# Editing an antibody Fv against a YCII-related protein

The target was a YCII-related domain-containing protein from Gordonia amarae. The site covered a helical stretch rich in charged side chains, together with a neighbouring strand and loop.

Target sequence: MTFLLVNTLRADASGDARTEFRDAHIAHVQRNVESGLVTSLSRLFDTDGTTLIGGHFLLDTDSAAAAQAFYEQDPYVREGIWESTLMAKAEIVTPGAPPPPAVS

Starting antibody Fv: VH: EVQLQQSGADLVKPGASVKLSCTASGFTFTKYYMHWVKQRPEQGLEWIGRINTNNGETKYDPKFQGKATITTDTSSNTAYLQLSSLTSEDTAVYYCASSDILTLYGMEYWGQGTSVTVSS VL: DIQMTQSPASLSASVGETVTITCRASGNVGDDLAWYQQKQGKSPQLLVYSVNKLADGVPSRFSGSGSGTQYSLKINSLQPEDFGSYYCQHTLVVPWTFGGGTKLEIK

In silico complex, binder last:
């Protein structure tokens, strides 16, 4: 089992506020990629594909305490740059092989 | 330290292909995007595309779709740029550059450039 | 695609002067904005990242500012080594397009 986090940027988090804490946020993420805790991450955009609206993480742990600590240690959480977060325990399901492509 | 060493200058004929190389040292190759950038004589910089050295995924500026092909050999820490169907418009200096996949701060390290001349 | 419009295209200035180069994005690039310096005959070098963060070894007379779609690079008290070309670039989404460049020449 893994933990899934979906973080939403505060609507006014462009400019100086996000920039000020970006290095600390990246350092937090980098440490947890290196430790193997973070196994997947994404930048999330709205449907126009050019407006950043959030971030996504998968955490390789069964521990809710470890997932909560990762969340709480994020500078973007402490500074309110992540406006909201969905945290859920997830089972990753890998679909079966697709059928062979049709002959064209 | 960190170095991106590019292959030497090429003089090529119109219609041919060329393959440029960029060998990295001094950092963990699979933590970086490798980018290619074109600069025509007395002109500005054009971003061609990048490859994710960890998973091989490529992205290109639409202007270079079909012209440029970016590949890697992770065993030798080398990225390649292949340019096909060369014309005089392809005469330029080509740079490789690297950016950290996690930070996306920009192109932190640059190669010395490779001059490609397409002569008629 | 997001286009970067850089101005001026060329600029003449004297040592000791203060200059400002501007860059406009066709869409909001937030803090995903970098500046590069390219001296004659050399490779570009990262100068500023994340709008206003100086790359290692860059003197404090350089400063970046801006947000949304409007960005500036300011060089206080120009030195002889500052003459060359400057480029902005966004790093929000591919393609990572450059501005057209600004050639800074000695007056």
């Amino acid at each position: 089992m893994t933990f899934l986090l979906v973080n939403t940027l505060r609507a006014d988090a462009s400019g100086d506020a996000r920039t000020e804490f970006r290095d600390a946020h990246i350092a937090h993420v980098q440490r947890n990629v290196e430790s193997g805790l973070v196994t997947s991450l994404s930048r999330l955009f709205d449907t126009d594909g050019t407006t950043l609206i959030g971030g996504h993480f998968l955490l390789d742990t069964d521990s809710a305490a470890a997932a909560q600590a990762f969340y709480e240690q994020d500078p973007y959480v402490r500074e309110g740059i992540w406006e909201s977060t969905l945290m859920a325990k997830a089972e990753i399901v890998t679909p079966g092989a697709p059928p062979p492509p049709a002959v064209s | 330290e960190v170095q991106l060493q590019q292959s030497g200058a090429d003089l090529v004929k119109p219609g041919a292909s060329v393959k440029l190389s960029c060998t990295a040292s001094g950092f963990t190759f699979t933590k970086y995007y490798m980018h290619w950038v074109k600069q025509r004589p007395e002109q500005g910089l054009e971003w061609i595309g990048r490859i994710n050295t960890n998973n091989g995924e490529t992205k290109y500026d639409p202007k270079f779709q079909g012209k440029a092909t970016i590949t890697t050999d992770t065993s030798s820490n080398t990225a390649y740029l292949q340019l096909s169907s060369l014309t005089s418009e392809d005469t330029a200096v080509y740079y490789c550059a690297s950016s950290d996949i996690l930070t996306l701060y920009g192109m932190e390290y640059w190669g010395q450039g490779t001059s490609v001349t397409v002569s008629s | 695609d997001i286009q970067m419009t850089q101005s001026p295209a060329s600029l003449s200035a004297s040592v000791g002067e203060t200059v400002t180069i501007t860059c406009r994005a066709s869409g909001n690039v937030g803090d995903d904005l970098a500046w590069y310096q390219q001296k004659q005959g050399k490779s570009p070098q990262l100068l500023v990242y994340s709008v206003n963060k100086l790359a290692d070894g860059v003197p404090s007379r350089f400063s970046g500012s801006g947000s949304g779609t409007q960005y500036s690079l300011k060089i206080n008290s120009l030195q002889p080594e500052d003459f060359g070309s400057y480029y902005c670039q966004h790093t929000l989404v591919v393609p990572w397009t450059f501005g057209g460049g600004t050639k800074l020449e000695i007056k």

All structures and outcomes here were computed, and no affinity was measured. Numbering runs sequentially along each chain, without an antibody numbering scheme. Binder residues are marked heavy-chain or light-chain, and unmarked residues are the target's. Each mutant was built on, and compared with, the best design so far, called the template.

## 1. Heavy-chain p.Tyr105Ser and light-chain p.Tyr49Phe

Heavy-chain Tyr105, in CDR-H3, packed against target Arg22 and hydrogen-bonded to Asp23, which light-chain framework Tyr49 only grazed. The direction of predicted binding was sharply downward, and the template stayed. The complex could not be modelled reliably, so the new contacts were unknown. Losing the better-connected heavy-chain tyrosine seemed the likelier cause.

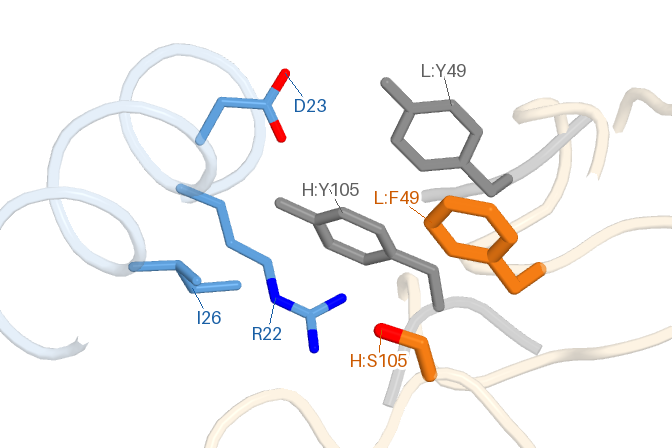
Heavy-chain p.Tyr105Ser and light-chain p.Tyr49Phe near Arg22, Asp23 and Ile26, with old side chains gray, new ones orange and target residues blue. Only one of the repeated predictions is pictured each time, with dashes for its possible hydrogen bonds; a bond that most other predictions lack is treated as absent in the text.

## 2. Heavy-chain p.Leu104His and p.Tyr105Phe

Heavy-chain Leu104 lay against Arg43, while its neighbour heavy-chain Tyr105 engaged Arg22 and Asp23. If both were replaced, the binder was expected to bind far worse, so neither edit was kept. Again no trustworthy pose emerged. Phenylalanine lacks the hydroxyl that reached Asp23, although the histidine may have shared the blame.

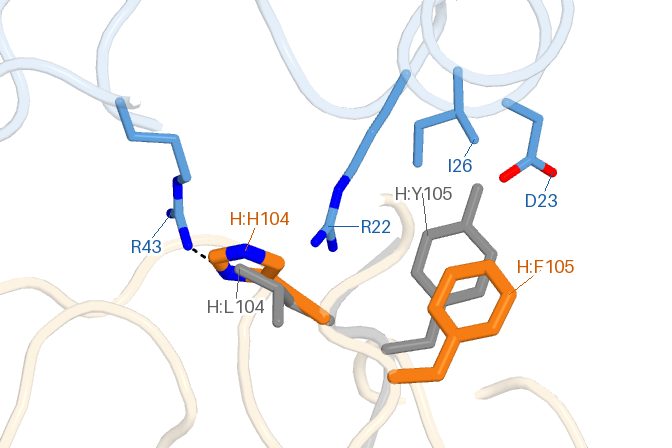
Heavy-chain p.Leu104His and p.Tyr105Phe with Arg22, Asp23, Ile26 and Arg43.

## 3. Light-chain p.Gly30Gln and p.Ser50Glu

Light-chain Gly30, in CDR-L1, had no stable partner, and light-chain Ser50, in CDR-L2, brushed Thr19 and Arg22. With the template as the baseline, the pair raised predicted affinity, and this mutant became the template.

Light-chain Gln30 packed on Leu52 and hydrogen-bonded to its backbone, while its own backbone bonded to Arg18. Light-chain Glu50 formed a salt bridge with Arg22, despite sitting near the like charge of Asp23. Both edits put underused positions to work, so either could have supplied the gain.

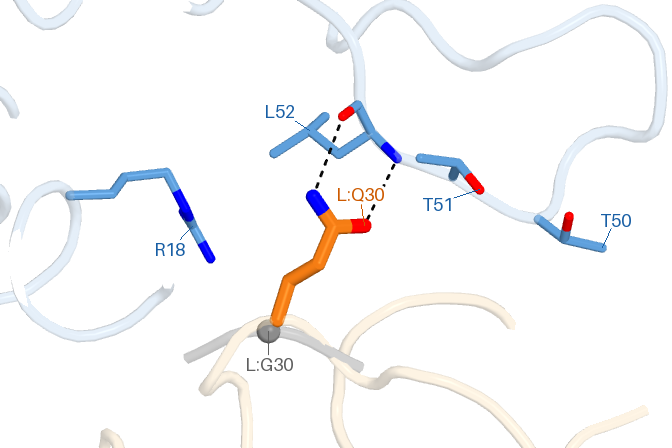
Light-chain p.Gly30Gln with Arg18, Thr50, Thr51 and Leu52.

## 4. Heavy-chain p.Thr103Ser and p.Leu104Met, light-chain p.Tyr49Arg

Heavy-chain Thr103 bonded to Arg22 through its backbone, heavy-chain Leu104 rested on Arg43, and light-chain Tyr49 scarcely reached Asp23. Where these edits were made, predicted affinity climbed, and all three entered the template.

The heavy-chain replacements kept their predecessors' contacts, while light-chain Arg49 formed a salt bridge with Asp23. That charge pairing was the most plausible benefit, though it was never tested alone.

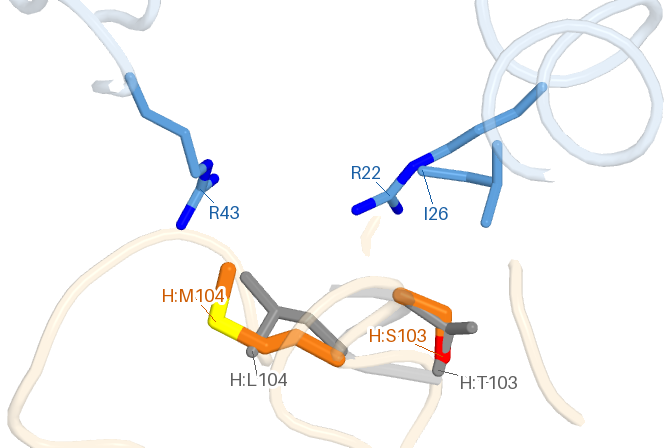
Heavy-chain p.Thr103Ser and p.Leu104Met with Arg22, Ile26 and Arg43.

## 5. Light-chain p.Arg49Leu and p.Thr91Val

Light-chain Arg49 paired with Asp23, and light-chain Thr91, in CDR-L3, lay at the edge of Arg43. Set against the template, this mutant was a weaker predicted binder and was dropped. Light-chain Val91 remained peripheral, and light-chain Leu49 found no lasting contact. A hydrocarbon side chain cannot complement a carboxylate, so the missing salt bridge probably mattered.

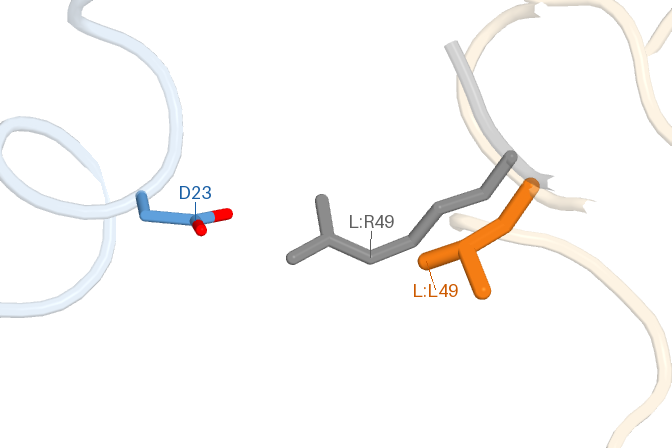
Light-chain p.Arg49Leu with Asp23.

## 6. Light-chain p.Gln30Tyr and p.Arg49Asn

Light-chain Gln30 touched Ser14, Arg18 and Leu52, and light-chain Arg49 held Asp23. Predicted binding moved downward, leaving the template unchanged. Light-chain Tyr30 kept the bonds to Arg18 and Leu52 and exchanged Ser14 for packing on Thr51. Light-chain Asn49, shorter than arginine and neutral, lost Asp23, which again suggested a role for the salt bridge.

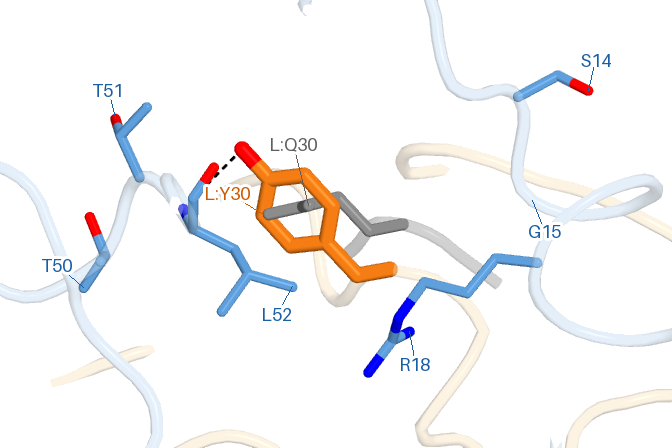
Light-chain p.Gln30Tyr with Ser14, Gly15, Arg18, Thr50, Thr51 and Leu52.

## 7. Light-chain p.Gln30Tyr and p.Asp32Glu

Light-chain Gln30 spanned Ser14, Arg18 and Leu52, while light-chain Asp32 made salt bridges with Arg18, Arg22 and Arg43. If both edits were made, the binder was expected to bind about equally well, and the template was retained.

Light-chain Glu32 preserved those salt bridges, and light-chain Tyr30 still held Arg18 and Leu52. The arginine cluster apparently accepted either acid. Tolerance of the tyrosine here also pointed to light-chain Asn49 as the previous mutant's problem.

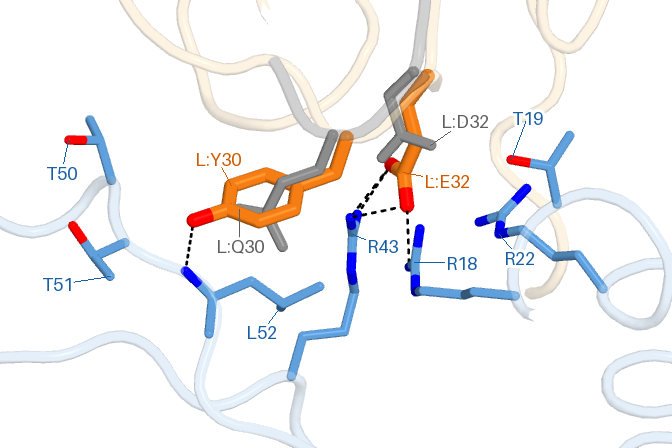
Light-chain p.Gln30Tyr and p.Asp32Glu with Arg18, Arg22, Arg43 and Leu52.

## 8. Light-chain p.Thr91Arg and p.Val93Ser

Light-chain Thr91 skimmed Arg43, and light-chain Val93 packed against Phe45. Relative to the template, these edits lowered predicted affinity greatly and were discarded. The direct contacts hardly changed and did not explain so large a drop. Possibly a positive charge near Arg43 was unwelcome, or serine covered the Phe45 ring poorly.

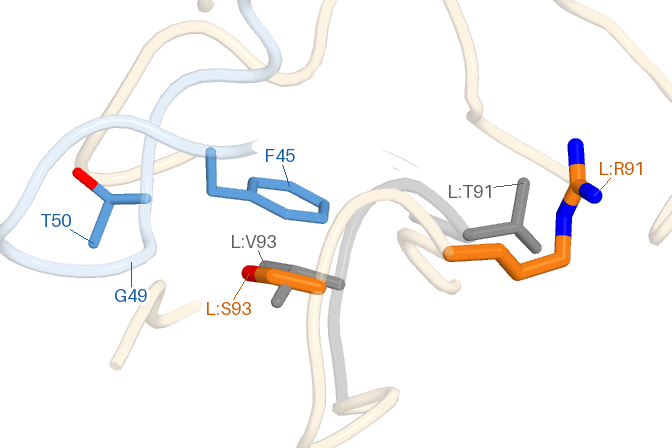
Light-chain p.Thr91Arg and p.Val93Ser with Phe45, Gly49 and Thr50.

## 9. Heavy-chain p.Ser103Tyr and light-chain p.Leu92Asn

Heavy-chain Ser103 made a backbone hydrogen bond to Arg22. Light-chain Leu92 made one to Arg43 and packed on Phe45. With both edits, predicted affinity fell steeply, and the template stood.

Heavy-chain Tyr103 reached Ile26 and Gln30 but gave up Arg22. Light-chain Asn92 lost Arg43 and only brushed Phe45 and Thr50. The new contacts apparently could not replace the backbone anchors and hydrophobic packing.

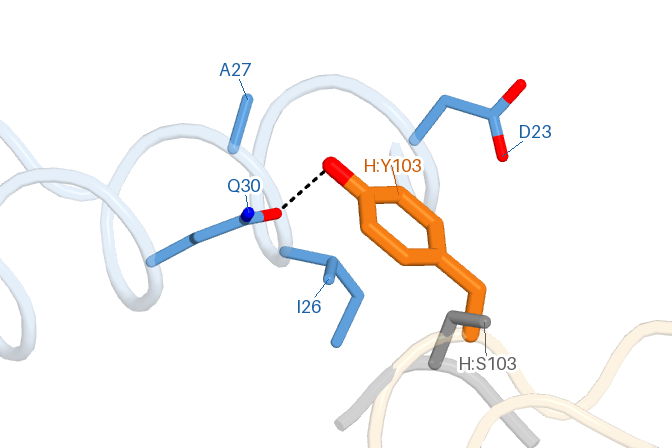
Heavy-chain p.Ser103Tyr with Asp23, Ile26, Ala27 and Gln30.

## 10. Heavy-chain p.Tyr105His, light-chain p.Lys53Arg and p.Val93Ile

Heavy-chain Tyr105 engaged Arg22 and Asp23, light-chain Lys53 bound Asp23 and the Thr19 backbone, and light-chain Val93 touched Phe45. This mutant was a much weaker predicted binder than the template and went no further.

Both conservative light-chain replacements kept their contacts. Heavy-chain His105 still hydrogen-bonded to Asp23 but no longer packed on Arg22, hinting that the hydrogen bond alone was insufficient.

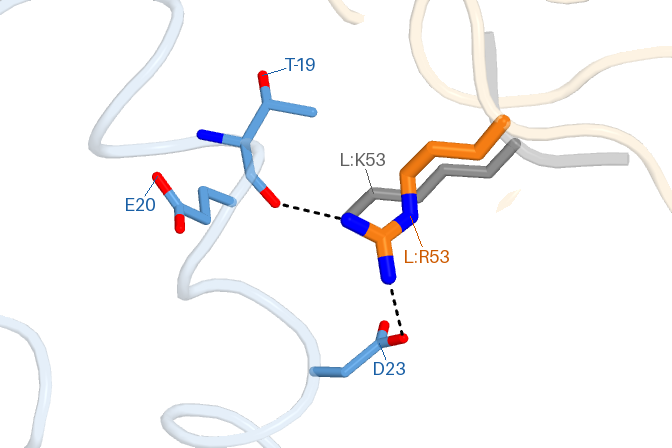
Light-chain p.Lys53Arg with Thr19, Glu20 and Asp23.

## 11. Light-chain p.Asp31Val and p.Leu92Ile

Light-chain Asp31 packed on Gly15, Asp16 and Thr19 and hydrogen-bonded to the Asp16 backbone. Light-chain Leu92 held Arg43 and Phe45. The predicted direction for binding was downward, so the template remained.

Light-chain Ile92 reproduced the leucine's contacts, but light-chain Val31, having no polar side chain, lost Asp16. Light-chain Asp32 also let go of Arg43, suggesting that the disturbance spread along CDR-L1.

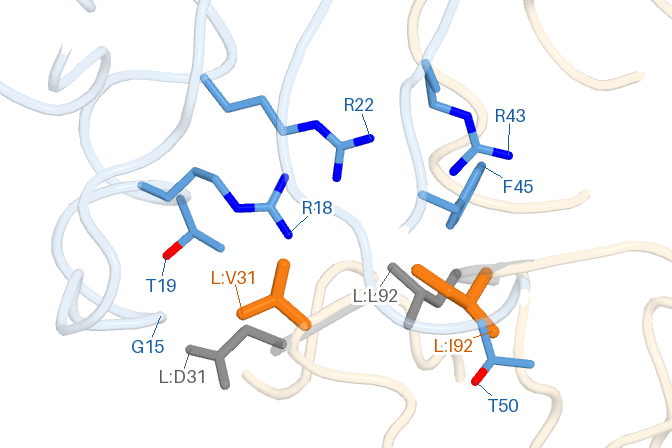
Light-chain p.Asp31Val and p.Leu92Ile with Gly15, Thr19, Arg43 and Phe45.

## 12. Heavy-chain p.Tyr105Phe and light-chain p.Arg49Asn

Heavy-chain Tyr105 and light-chain Arg49 both bound Asp23, with the tyrosine also covering Arg22. If both were exchanged, binding was predicted to be far worse, and the mutant was set aside.

Heavy-chain Phe105 packed on Ile26 instead, and light-chain Asn49 had no steady partner. The fall exceeded that of mutant 6, which shared the asparagine, consistent with an added cost for losing the tyrosine hydroxyl.

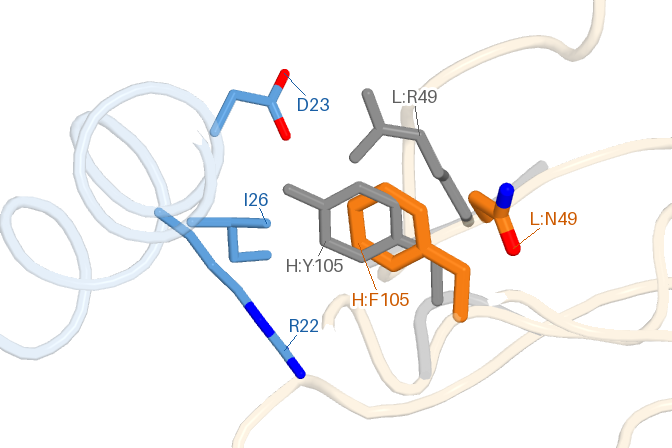
Heavy-chain p.Tyr105Phe and light-chain p.Arg49Asn with Arg22, Asp23 and Ile26.

## 13. Heavy-chain p.Leu102Tyr and p.Tyr105Glu

Heavy-chain Leu102 nestled among Ile26, Val29, Gln30 and Leu41, while heavy-chain Tyr105 spanned Arg22 and Asp23. Against the template's baseline, the pair lowered predicted affinity markedly and was not carried forward.

Heavy-chain Tyr102 gained Val33 but left Ile26 and Val29. Heavy-chain Glu105 formed a salt bridge with Arg22, yet placed a negative charge beside Asp23. Repulsion there, poorer packing, or both could have outweighed the new bridge.

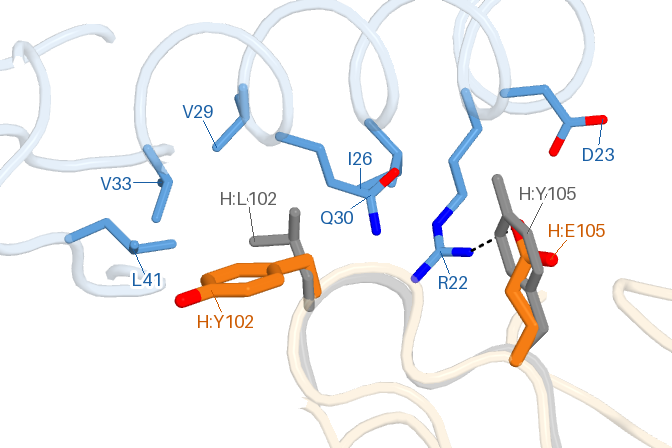
Heavy-chain p.Leu102Tyr and p.Tyr105Glu with Arg22, Asp23, Ile26, Val29, Gln30, Val33 and Leu41.

## 14. Heavy-chain p.Leu102Ile and p.Met104Gln

Heavy-chain Leu102 occupied the patch formed by Ile26, Val29, Gln30 and Leu41, and heavy-chain Met104 leaned on Arg43. Where both were edited, predicted affinity climbed, and the mutant became the template.

Heavy-chain Ile102 packed on Ile26, Gln30 and Val33, and heavy-chain Gln104 hydrogen-bonded to Arg43. An amide oxygen suits a guanidinium group, which may have helped, though the isoleucine's share could not be separated.

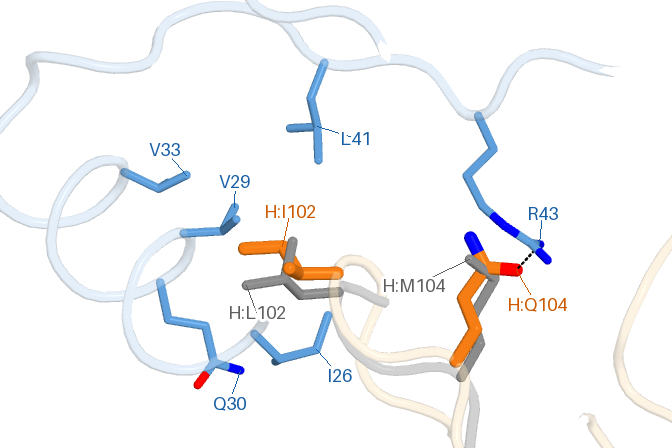
Heavy-chain p.Leu102Ile and p.Met104Gln with Ile26, Val29, Gln30, Val33, Leu41 and Arg43.

## 15. Light-chain p.Asp32Val and p.Leu92Tyr

Light-chain Asp32 bridged Arg18, Arg22 and Arg43, and light-chain Leu92 contacted Arg43 and Phe45. Set against the template, this mutant was a far weaker predicted binder, and neither edit was adopted.

Light-chain Val32 made no lasting contact. Light-chain Tyr92 packed on Phe45, Thr50 and Leu52 and bonded to the backbone of the latter two, but lost Arg43, while light-chain Gln30 lost its bonds to Arg18 and Leu52. Stripping the arginine cluster of its central acid was probably the main cost.

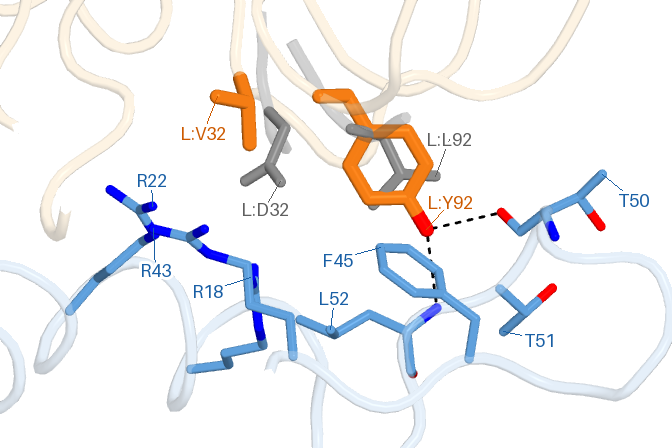
Light-chain p.Asp32Val and p.Leu92Tyr with Arg18, Arg22, Arg43, Phe45, Thr50 and Leu52.

## The final design

Mutant 14 was the best overall, with a confidently modelled interface and far better predicted binding than the start. It carried heavy-chain p.Leu102Ile, p.Thr103Ser and p.Leu104Gln, and light-chain p.Gly30Gln, p.Tyr49Arg and p.Ser50Glu.

Final sequence: VH: EVQLQQSGADLVKPGASVKLSCTASGFTFTKYYMHWVKQRPEQGLEWIGRINTNNGETKYDPKFQGKATITTDTSSNTAYLQLSSLTSEDTAVYYCASSDIISQYGMEYWGQGTSVTVSS VL: DIQMTQSPASLSASVGETVTITCRASGNVQDDLAWYQQKQGKSPQLLVREVNKLADGVPSRFSGSGSGTQYSLKINSLQPEDFGSYYCQHTLVVPWTFGGGTKLEIK

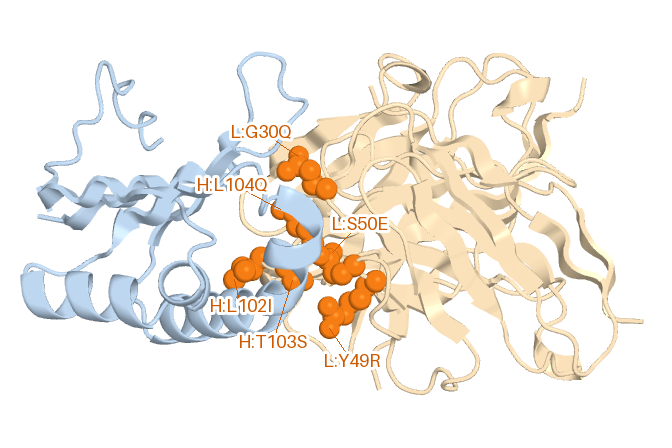
The final complex, with the target pale blue, the binder pale orange and side chains that differ from the start as orange spheres.

## What this target wants

The predictions favored matching each charge locally, although edits always came in groups and individual credit remained an inference. The cluster of Arg18, Arg22 and Arg43 suited either acid at light-chain 32, supported by light-chain Glu50 and heavy-chain Gln104. Asp23 suited the positive charges of light-chain Arg49 and Lys53. Between Arg22 and Asp23, heavy-chain Tyr105 supplied both a ring and a hydroxyl, and every mutant replacing it fared far worse.

Around this core, the predictions favored aliphatic side chains at heavy-chain 102, facing Ile26, and at light-chain 92 and 93, facing Phe45. They also favored a small residue at heavy-chain 103, and glutamine or tyrosine at light-chain 30 to reach Leu52. Heavy-chain Lys31 paired with Glu34 in both the starting and final designs but was never varied.

The changes to avoid, on these predictions, were neutralizing light-chain 31, 32 or 49, placing arginine at light-chain 91, and introducing bulky rings that gained peripheral contacts while surrendering the backbone bonds to Arg22 and Arg43.